Engineer: The target is UPF0102 protein OZSIB_0600, from a Bacteria candidate phylum, and the binder is a minibinder.
Target sequence: MTKTRQSLGRRGEELAAALLEGKGMVILGRNVRTRYGELDLVARDGDTVVFVEVRSRTQTAHGDPLETVSRAKQGRVTRMARWYLAAHHLPADTYCRFDVVGVVFAPGCPPQVTHVVNAFWA
Starting binder sequence: MIRFEVRAAAPAEALRDILESVREPDGIVILEVDPEPAPYGDYALARIRFAEDLSDDEVDERADALADRLMEEFDARGLELDHLVEQRQ

Predicted starting complex, target first:
Amino acid sequence: MTKTRQSLGRRGEELAAALLEGKGMVILGRNVRTRYGELDLVARDGDTVVFVEVRSRTQTAHGDPLETVSRAKQGRVTRMARWYLAAHHLPADTYCRFDVVGVVFAPGCPPQVTHVVNAFWA
Amino acid sequence: MIRFEVRAAAPAEALRDILESVREPDGIVILEVDPEPAPYGDYALARIRFAEDLSDDEVDERADALADRLMEEFDARGLELDHLVEQRQ
Repeated sequence: MTKTRQSLGRRGEELAAALLEGKGMVILGRNVRTRYGELDLVARDGDTVVFVEVRSRTQTAHGDPLETVSRAKQGRVTRMARWYLAAHHLPADTYCRFDVVGVVFAPGCPPQVTHVVNAFWA
Repeated sequence: MIRFEVRAAAPAEALRDILESVREPDGIVILEVDPEPAPYGDYALARIRFAEDLSDDEVDERADALADRLMEEFDARGLELDHLVEQRQ
């Protein structure tokens, strides 16, 4: 028996990763767990390290998956970016950015995948 | 098969010893443990997987629990876990 146990979040992450790869980005890590928090995806776009948040919902849920990132979340991502550069021995001047990918699932329709480049400060 | 990279600010032997201490309780297989080369010789990397075939939700739960336990074990020894990262193969 093959169980399809993929959660909405993991399905969204797979669609996001495929979209980013289709744009020529390289996925460096998934579901990164650190003492500073978690990241859904880490990718490379040329020389830029890109931290990606994936937001998944069904069409019946309220709210825009691309809503602005809170100041508290921005602070956590900034700390995780600093940690990532140090942990991976990257130069201090490595460009980093934060992207958001929104995924909306609807019955009978292909999922809608939207990529917002540089969703807050660089 | 989902694999994980474990990175720690620790000698490779310390990382291996900690991973061995959680091997049975957390049901992991240690695939390799290596020191990072200079100038980053204060760090070590390991590759692990769960022994069982797990659904995505089970992997997520077990990885969260494993990360928490590893952080506790490293902290107790004055060492630091850098990350537990899922690797897709």
All structures and binding changes discussed here are computed by a model that scores predicted interfaces; none are measured. The first mutation is E86R, in the binder's last strand. What does E86 do, and what happens when its charge is reversed?

Analyst: In the starting design, binder E86 forms a salt bridge with target R10 and a hydrogen bond to target N31, while its backbone pairs with that of target R30. The mutant ranks worse than the baseline, which stays as it is. The model gives no reliable arrangement for R86, so there are no new contacts to read. A likely reason is charge: arginine cannot replace the salt bridge with R10, and it brings a second positive group to the same place.

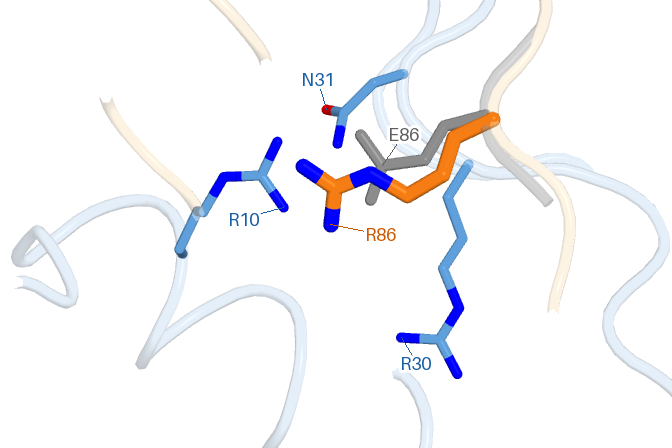
E86R laid onto the earlier design's pose, with the old side chain in gray, the new one in orange and target residues R10, R30 and N31 in blue. In every panel, a dashed line is a polar contact in that particular model; the text follows the consensus of the predictions, so the two can differ.

Engineer: Now E86A on the same baseline. This removes the charge without reversing it. Is that enough to keep binding?

Analyst: The residue being replaced is the same glutamate, with its links to target R10, R30 and N31. E86A is predicted to impair binding, so the mutation is not carried forward. Again the new residue has no dependable placement. Alanine's short, uncharged side chain can neither pair with R10 nor hydrogen-bond to N31, which probably accounts for the loss.

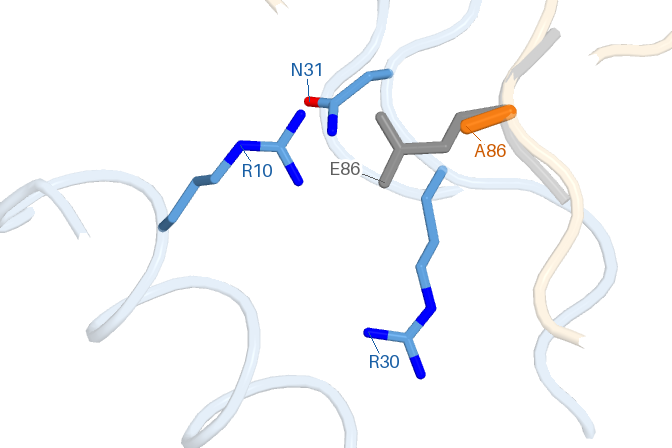
E86A laid onto the earlier design's pose, with target residues R10, R30 and N31.

Engineer: What about E86P, at the same strand position?

Analyst: Here the backbone matters as well as the side chain, because E86 pairs with target R30 through its backbone. The predicted effect is negative, and the baseline is unchanged. No trustworthy contacts emerge for P86. Proline has no charge to offer R10 and is generally a poor fit for strand pairing, so both features may contribute.

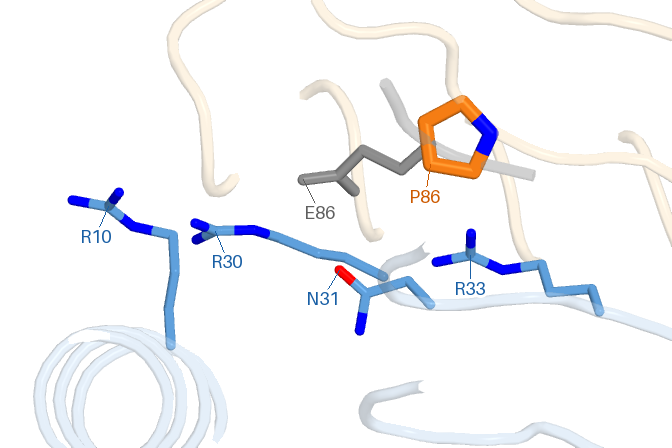
Close-up of E86P, with target residues R10, R30, N31 and R33.

Engineer: E86Q is the gentlest swap so far: nearly the same size and still polar, but neutral. Does shape alone suffice?

Analyst: Glutamine could in principle still hydrogen-bond where glutamate meets target N31 and R10. Even so, predicted affinity falls, and E86 stays in the baseline. The model is not confident about where Q86 sits. Since size and polarity are nearly preserved, the missing negative charge opposite R10 is the likeliest cause.

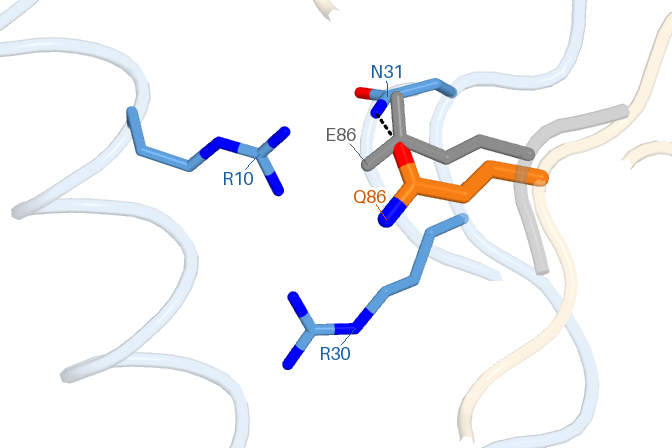
Close-up of E86Q, with target residues R10, R30 and N31.

Engineer: One residue earlier in the strand, the mutation is V85T. What does V85 touch, and does a more polar side chain of similar size suit the site?

Analyst: V85 rests against target V32. The mutant is predicted to improve binding, so T85 enters the baseline. T85 keeps the V32 contact and adds one with target G29. Elsewhere, binder D56 gains a salt bridge with R10 and a hydrogen bond to the backbone of S7, and binder A63 now meets R33. Threonine is close to valine in size and retains a methyl group, which may be why the V32 contact survives; the gain may come partly from the changes around it.

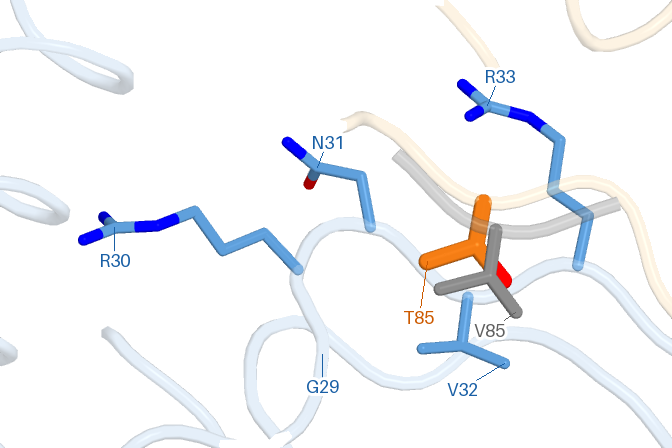
Close-up of V85T, with target residues G29, R30, N31, V32 and R33.

Engineer: With T85 in place, the next mutation is R88E, in the loop near the binder's C-terminus. What is R88 doing there?

Analyst: R88 lies against target R30, two positive charges close together. Reversing the binder's charge is predicted to be tolerated, with binding about the same, so the baseline keeps R88. E88 does form a salt bridge with R30, yet no clear gain follows. The contacts alone do not explain why a seemingly better charge match counts for so little.

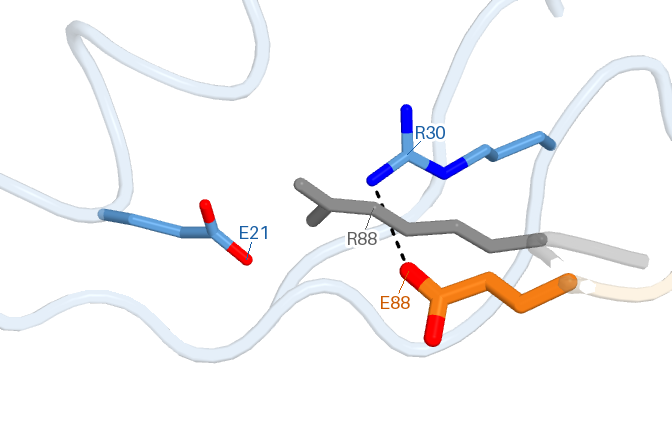
Close-up of R88E, with target residues E21 and R30.

Engineer: A67F puts a large aromatic ring on the binder's second helix in place of a small side chain. What does A67 reach, and is there room for more?

Analyst: A67 makes a modest contact with target R33. The mutant ranks better than the baseline, and F67 is carried forward alongside T85. The ring covers both R33 and T34. Some neighboring contacts disappear, including those of D56 with Q6 and the S7 backbone, and that of A63 with R33. The larger surface of phenylalanine probably outweighs those losses.

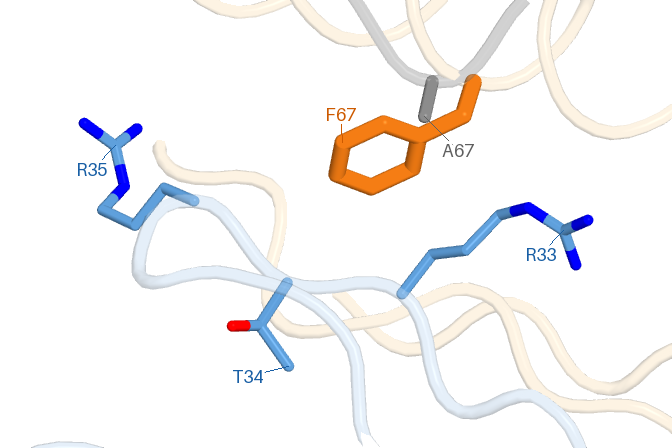
Close-up of A67F, with target residues R33, T34 and R35.

Engineer: On this updated baseline, D57A removes a charge from the same helix. Does D57 have a partner on the target?

Analyst: No, D57 has no steady contact with the target. Predicted binding is essentially unchanged, and the baseline keeps D57. A57 only grazes target Q6. A residue without a partner has little to lose, which fits this neutral result.

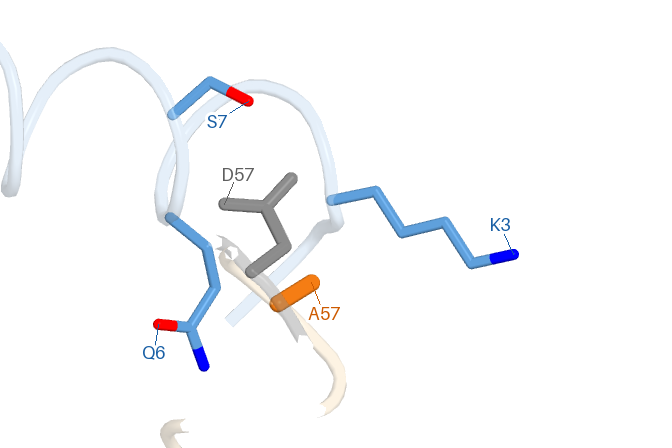
Close-up of D57A, with target residues K3, Q6 and S7.

Engineer: Next is D82Y, in the last strand, swapping a small acid for a large aromatic residue. What does D82 contribute before the change?

Analyst: D82 hydrogen-bonds to target W83 and lies against it. With Y82, predicted affinity rises by a large margin, so the baseline now holds T85, F67 and Y82. The tyrosine packs on both W83 and A87, and its backbone hydrogen-bonds to W83. Nearby, binder E80 also comes into contact with W83, and Y43 with H89. An aromatic ring is a natural match for tryptophan, which likely explains much of the gain, although binder R7 and H83 shift their contacts too.

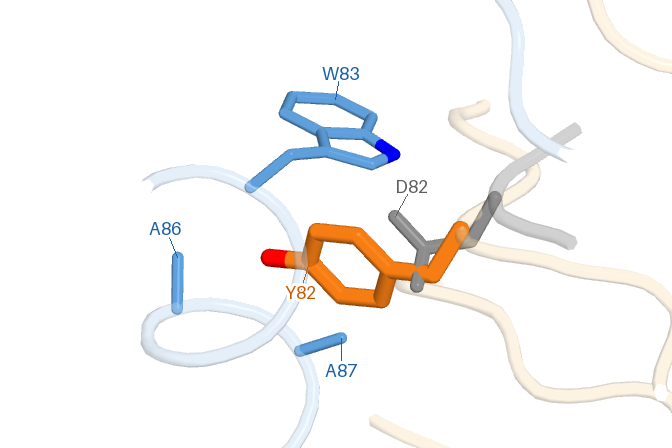
Close-up of D82Y, with target residues W83, A86 and A87.

Engineer: D68E lengthens an acidic side chain on the second helix while keeping its charge. Does D68 touch the target?

Analyst: It has no steady target contact. The longer side chain is nevertheless predicted to be damaging, and D68 stays. E68 has no steady contact either, so the interface offers no explanation for the drop.

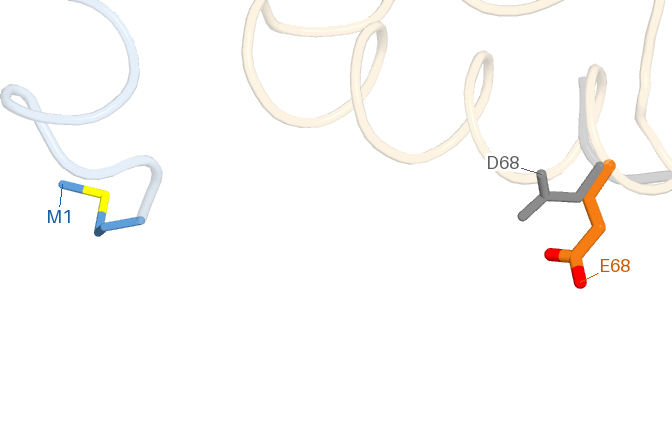
Close-up of D68E, with target residue M1.

Engineer: E86R comes up again, now on a baseline with T85, F67 and Y82. Does the new surrounding change the answer?

Analyst: In this baseline E86 still holds its salt bridge with R10, its hydrogen bond to N31 and its backbone pairing with R30, and it also packs on R30 and N31. The mutant ranks worse, so E86 remains. This time the model does place R86: the backbone pairing with R30 survives, but the new side chain sits near R10, positive beside positive. That supports the idea that charge is the main problem.

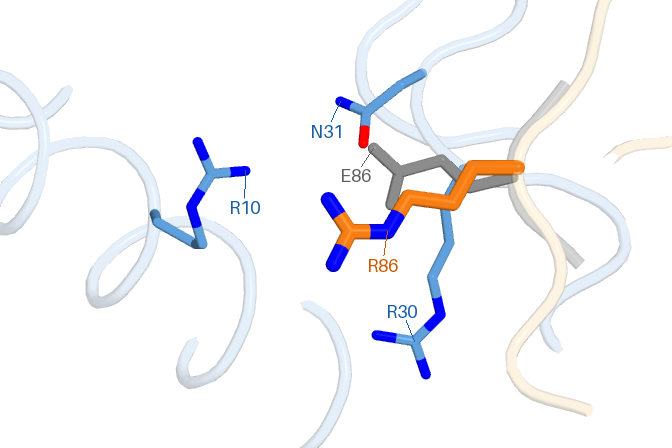
Close-up of E86R in the updated design, with target residues R10, R30 and N31.

Engineer: R7N is in the binder's first strand. What does the long arginine cover that a short asparagine might not?

Analyst: R7 packs on target A87 and H88. Shortening it is predicted to impair binding severely, and the baseline keeps R7. N7 hydrogen-bonds to the backbone of A87 but loses the packing. Binder E36 also gives up its hydrogen bond to H89, and Y82 its backbone bond to W83, while Y43 gains one to H89. The smaller side chain probably leaves this patch less covered.

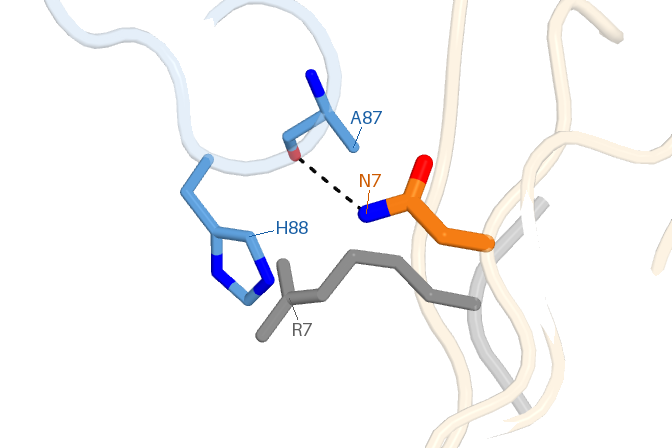
Close-up of R7N, with target residues A87 and H88.

Engineer: E86S offers a small polar group at the strand position seen before. Can it hold on to anything?

Analyst: Part of the old network remains: S86 keeps the backbone pairing with R30 and the packing on R30 and N31. Still, the predicted effect is strongly negative, and the mutation is dropped. The salt bridge with R10 and the hydrogen bond to N31 are gone, as is the separate salt bridge between binder E80 and target R35. Preserved strand pairing evidently does not make up for the missing charge.

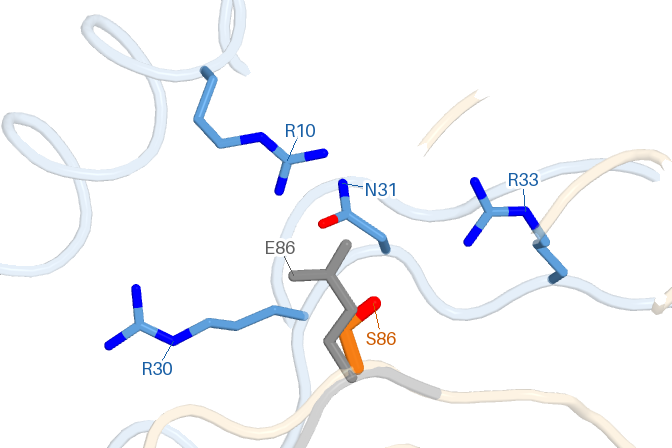
Close-up of E86S, with target residues R10, R30, N31 and R33.

Engineer: T85S trims one methyl group from a residue adopted earlier. Does that small difference matter?

Analyst: T85 packs on target G29 and V32. Predicted affinity falls with serine, so T85 stays. S85 still reaches V32 but loses G29, and the salt bridge between binder E80 and R35 vanishes as well. The lost methyl group plausibly weakens the packing, though the change at E80 may share the blame.

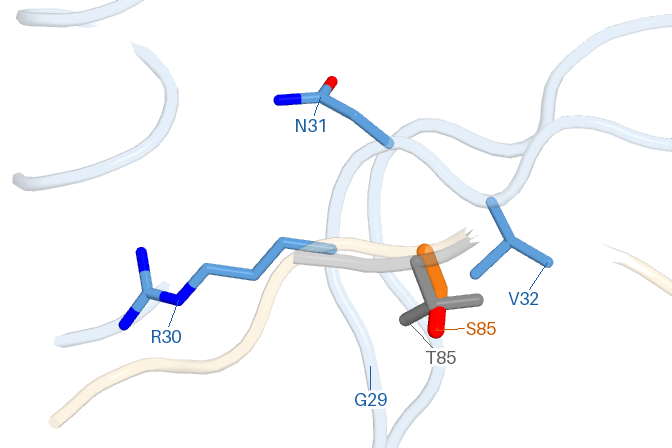
Close-up of T85S, with target residues G29, R30, N31 and V32.

Engineer: E86Y replaces the glutamate with a large aromatic that can still hydrogen-bond. Could size compensate for charge?

Analyst: Y86 does make many contacts: a hydrogen bond to R10, packing on R10, R30 and N31, and the backbone pairing with R30. Yet the mutant ranks far worse than the baseline, which keeps E86. Binder D56 picks up a salt bridge with R10, while E80 loses its own with R35. The likely lesson is that more surface here does not replace a negative charge on residue 86 itself.

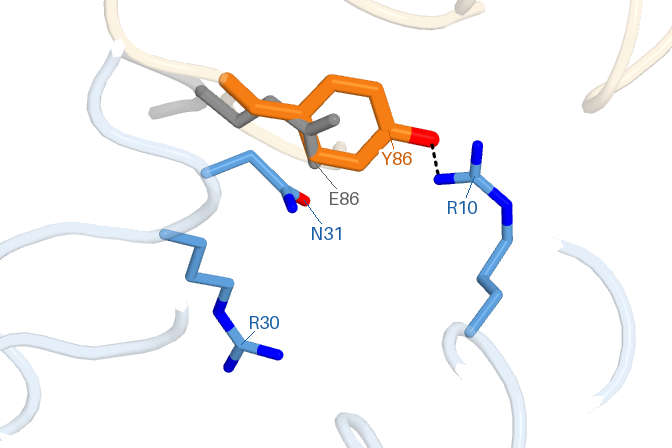
Close-up of E86Y, with target residues R10, R30 and N31.

Engineer: F67R puts a long, positive side chain where the phenylalanine now sits. What happens to the helix contact?

Analyst: F67 packs on target R33 and T34. The arginine is predicted to be highly damaging, and F67 is retained. R67 hydrogen-bonds to the backbone of T34 but no longer packs on either residue. Other contacts fade too, including the E80 salt bridge with R35 and the Y82 backbone bond to W83. A positive side chain is probably a poor choice beside the target's own arginines.

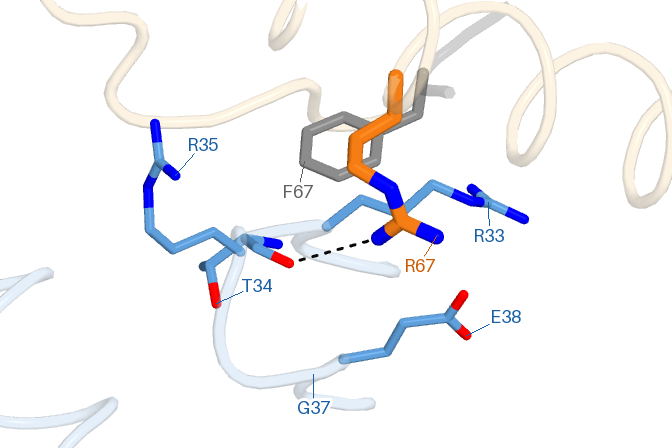
Close-up of F67R, with target residues R33, T34, R35, G37 and E38.

Engineer: Which design stands as the overall best, and how does it compare with the start?

Analyst: It is the baseline carrying V85T + A67F + D82Y, and it is predicted to bind far better than the starting design.
Final binder sequence: MIRFEVRAAAPAEALRDILESVREPDGIVILEVDPEPAPYGDYALARIRFAEDLSDDEVDERADALFDRLMEEFDARGLELYHLTEQRQ

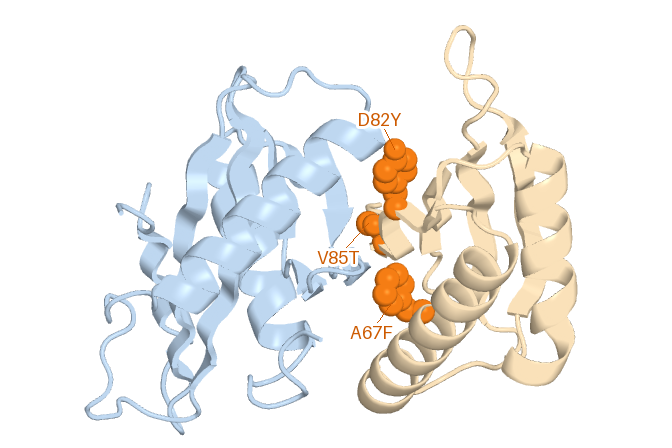
The whole final complex, with the target in pale blue, the binder in pale orange and the side chains that differ from the start as orange spheres.

Engineer: What, then, does this target want from a binder?

Analyst: The predictions favor matching a strongly positive edge with acids, and covering the neighboring surface with well-chosen bulk. Position 86 is the clearest case: glutamate faces R10, and arginine, alanine, proline, glutamine, serine and tyrosine all rank worse, so a negative charge there looks hard to replace. Binder D60, D64 and E80 also pair with target arginines R10, R33 and R35, but they were never mutated, so their importance is only suggested.

At position 82, a large aromatic is favored against W83 and A87. At 67, phenylalanine over R33 and T34 ranks above both alanine and arginine. At 85, threonine beside G29 and V32 ranks above valine and serine, a preference that seems to depend on fine detail. At 7, the long arginine covering A87 and H88 is favored over asparagine.

What to avoid is a positive or neutral side chain at 86, a positive one at 67, and a shortened one at 7. Positions 57 and 88 appear tolerant of the single change tried at each. D68E is a caution: a residue with no steady target contact can still matter, for reasons the contacts do not show. New contacts are not a guarantee either, since E86Y gains several and still ranks far worse.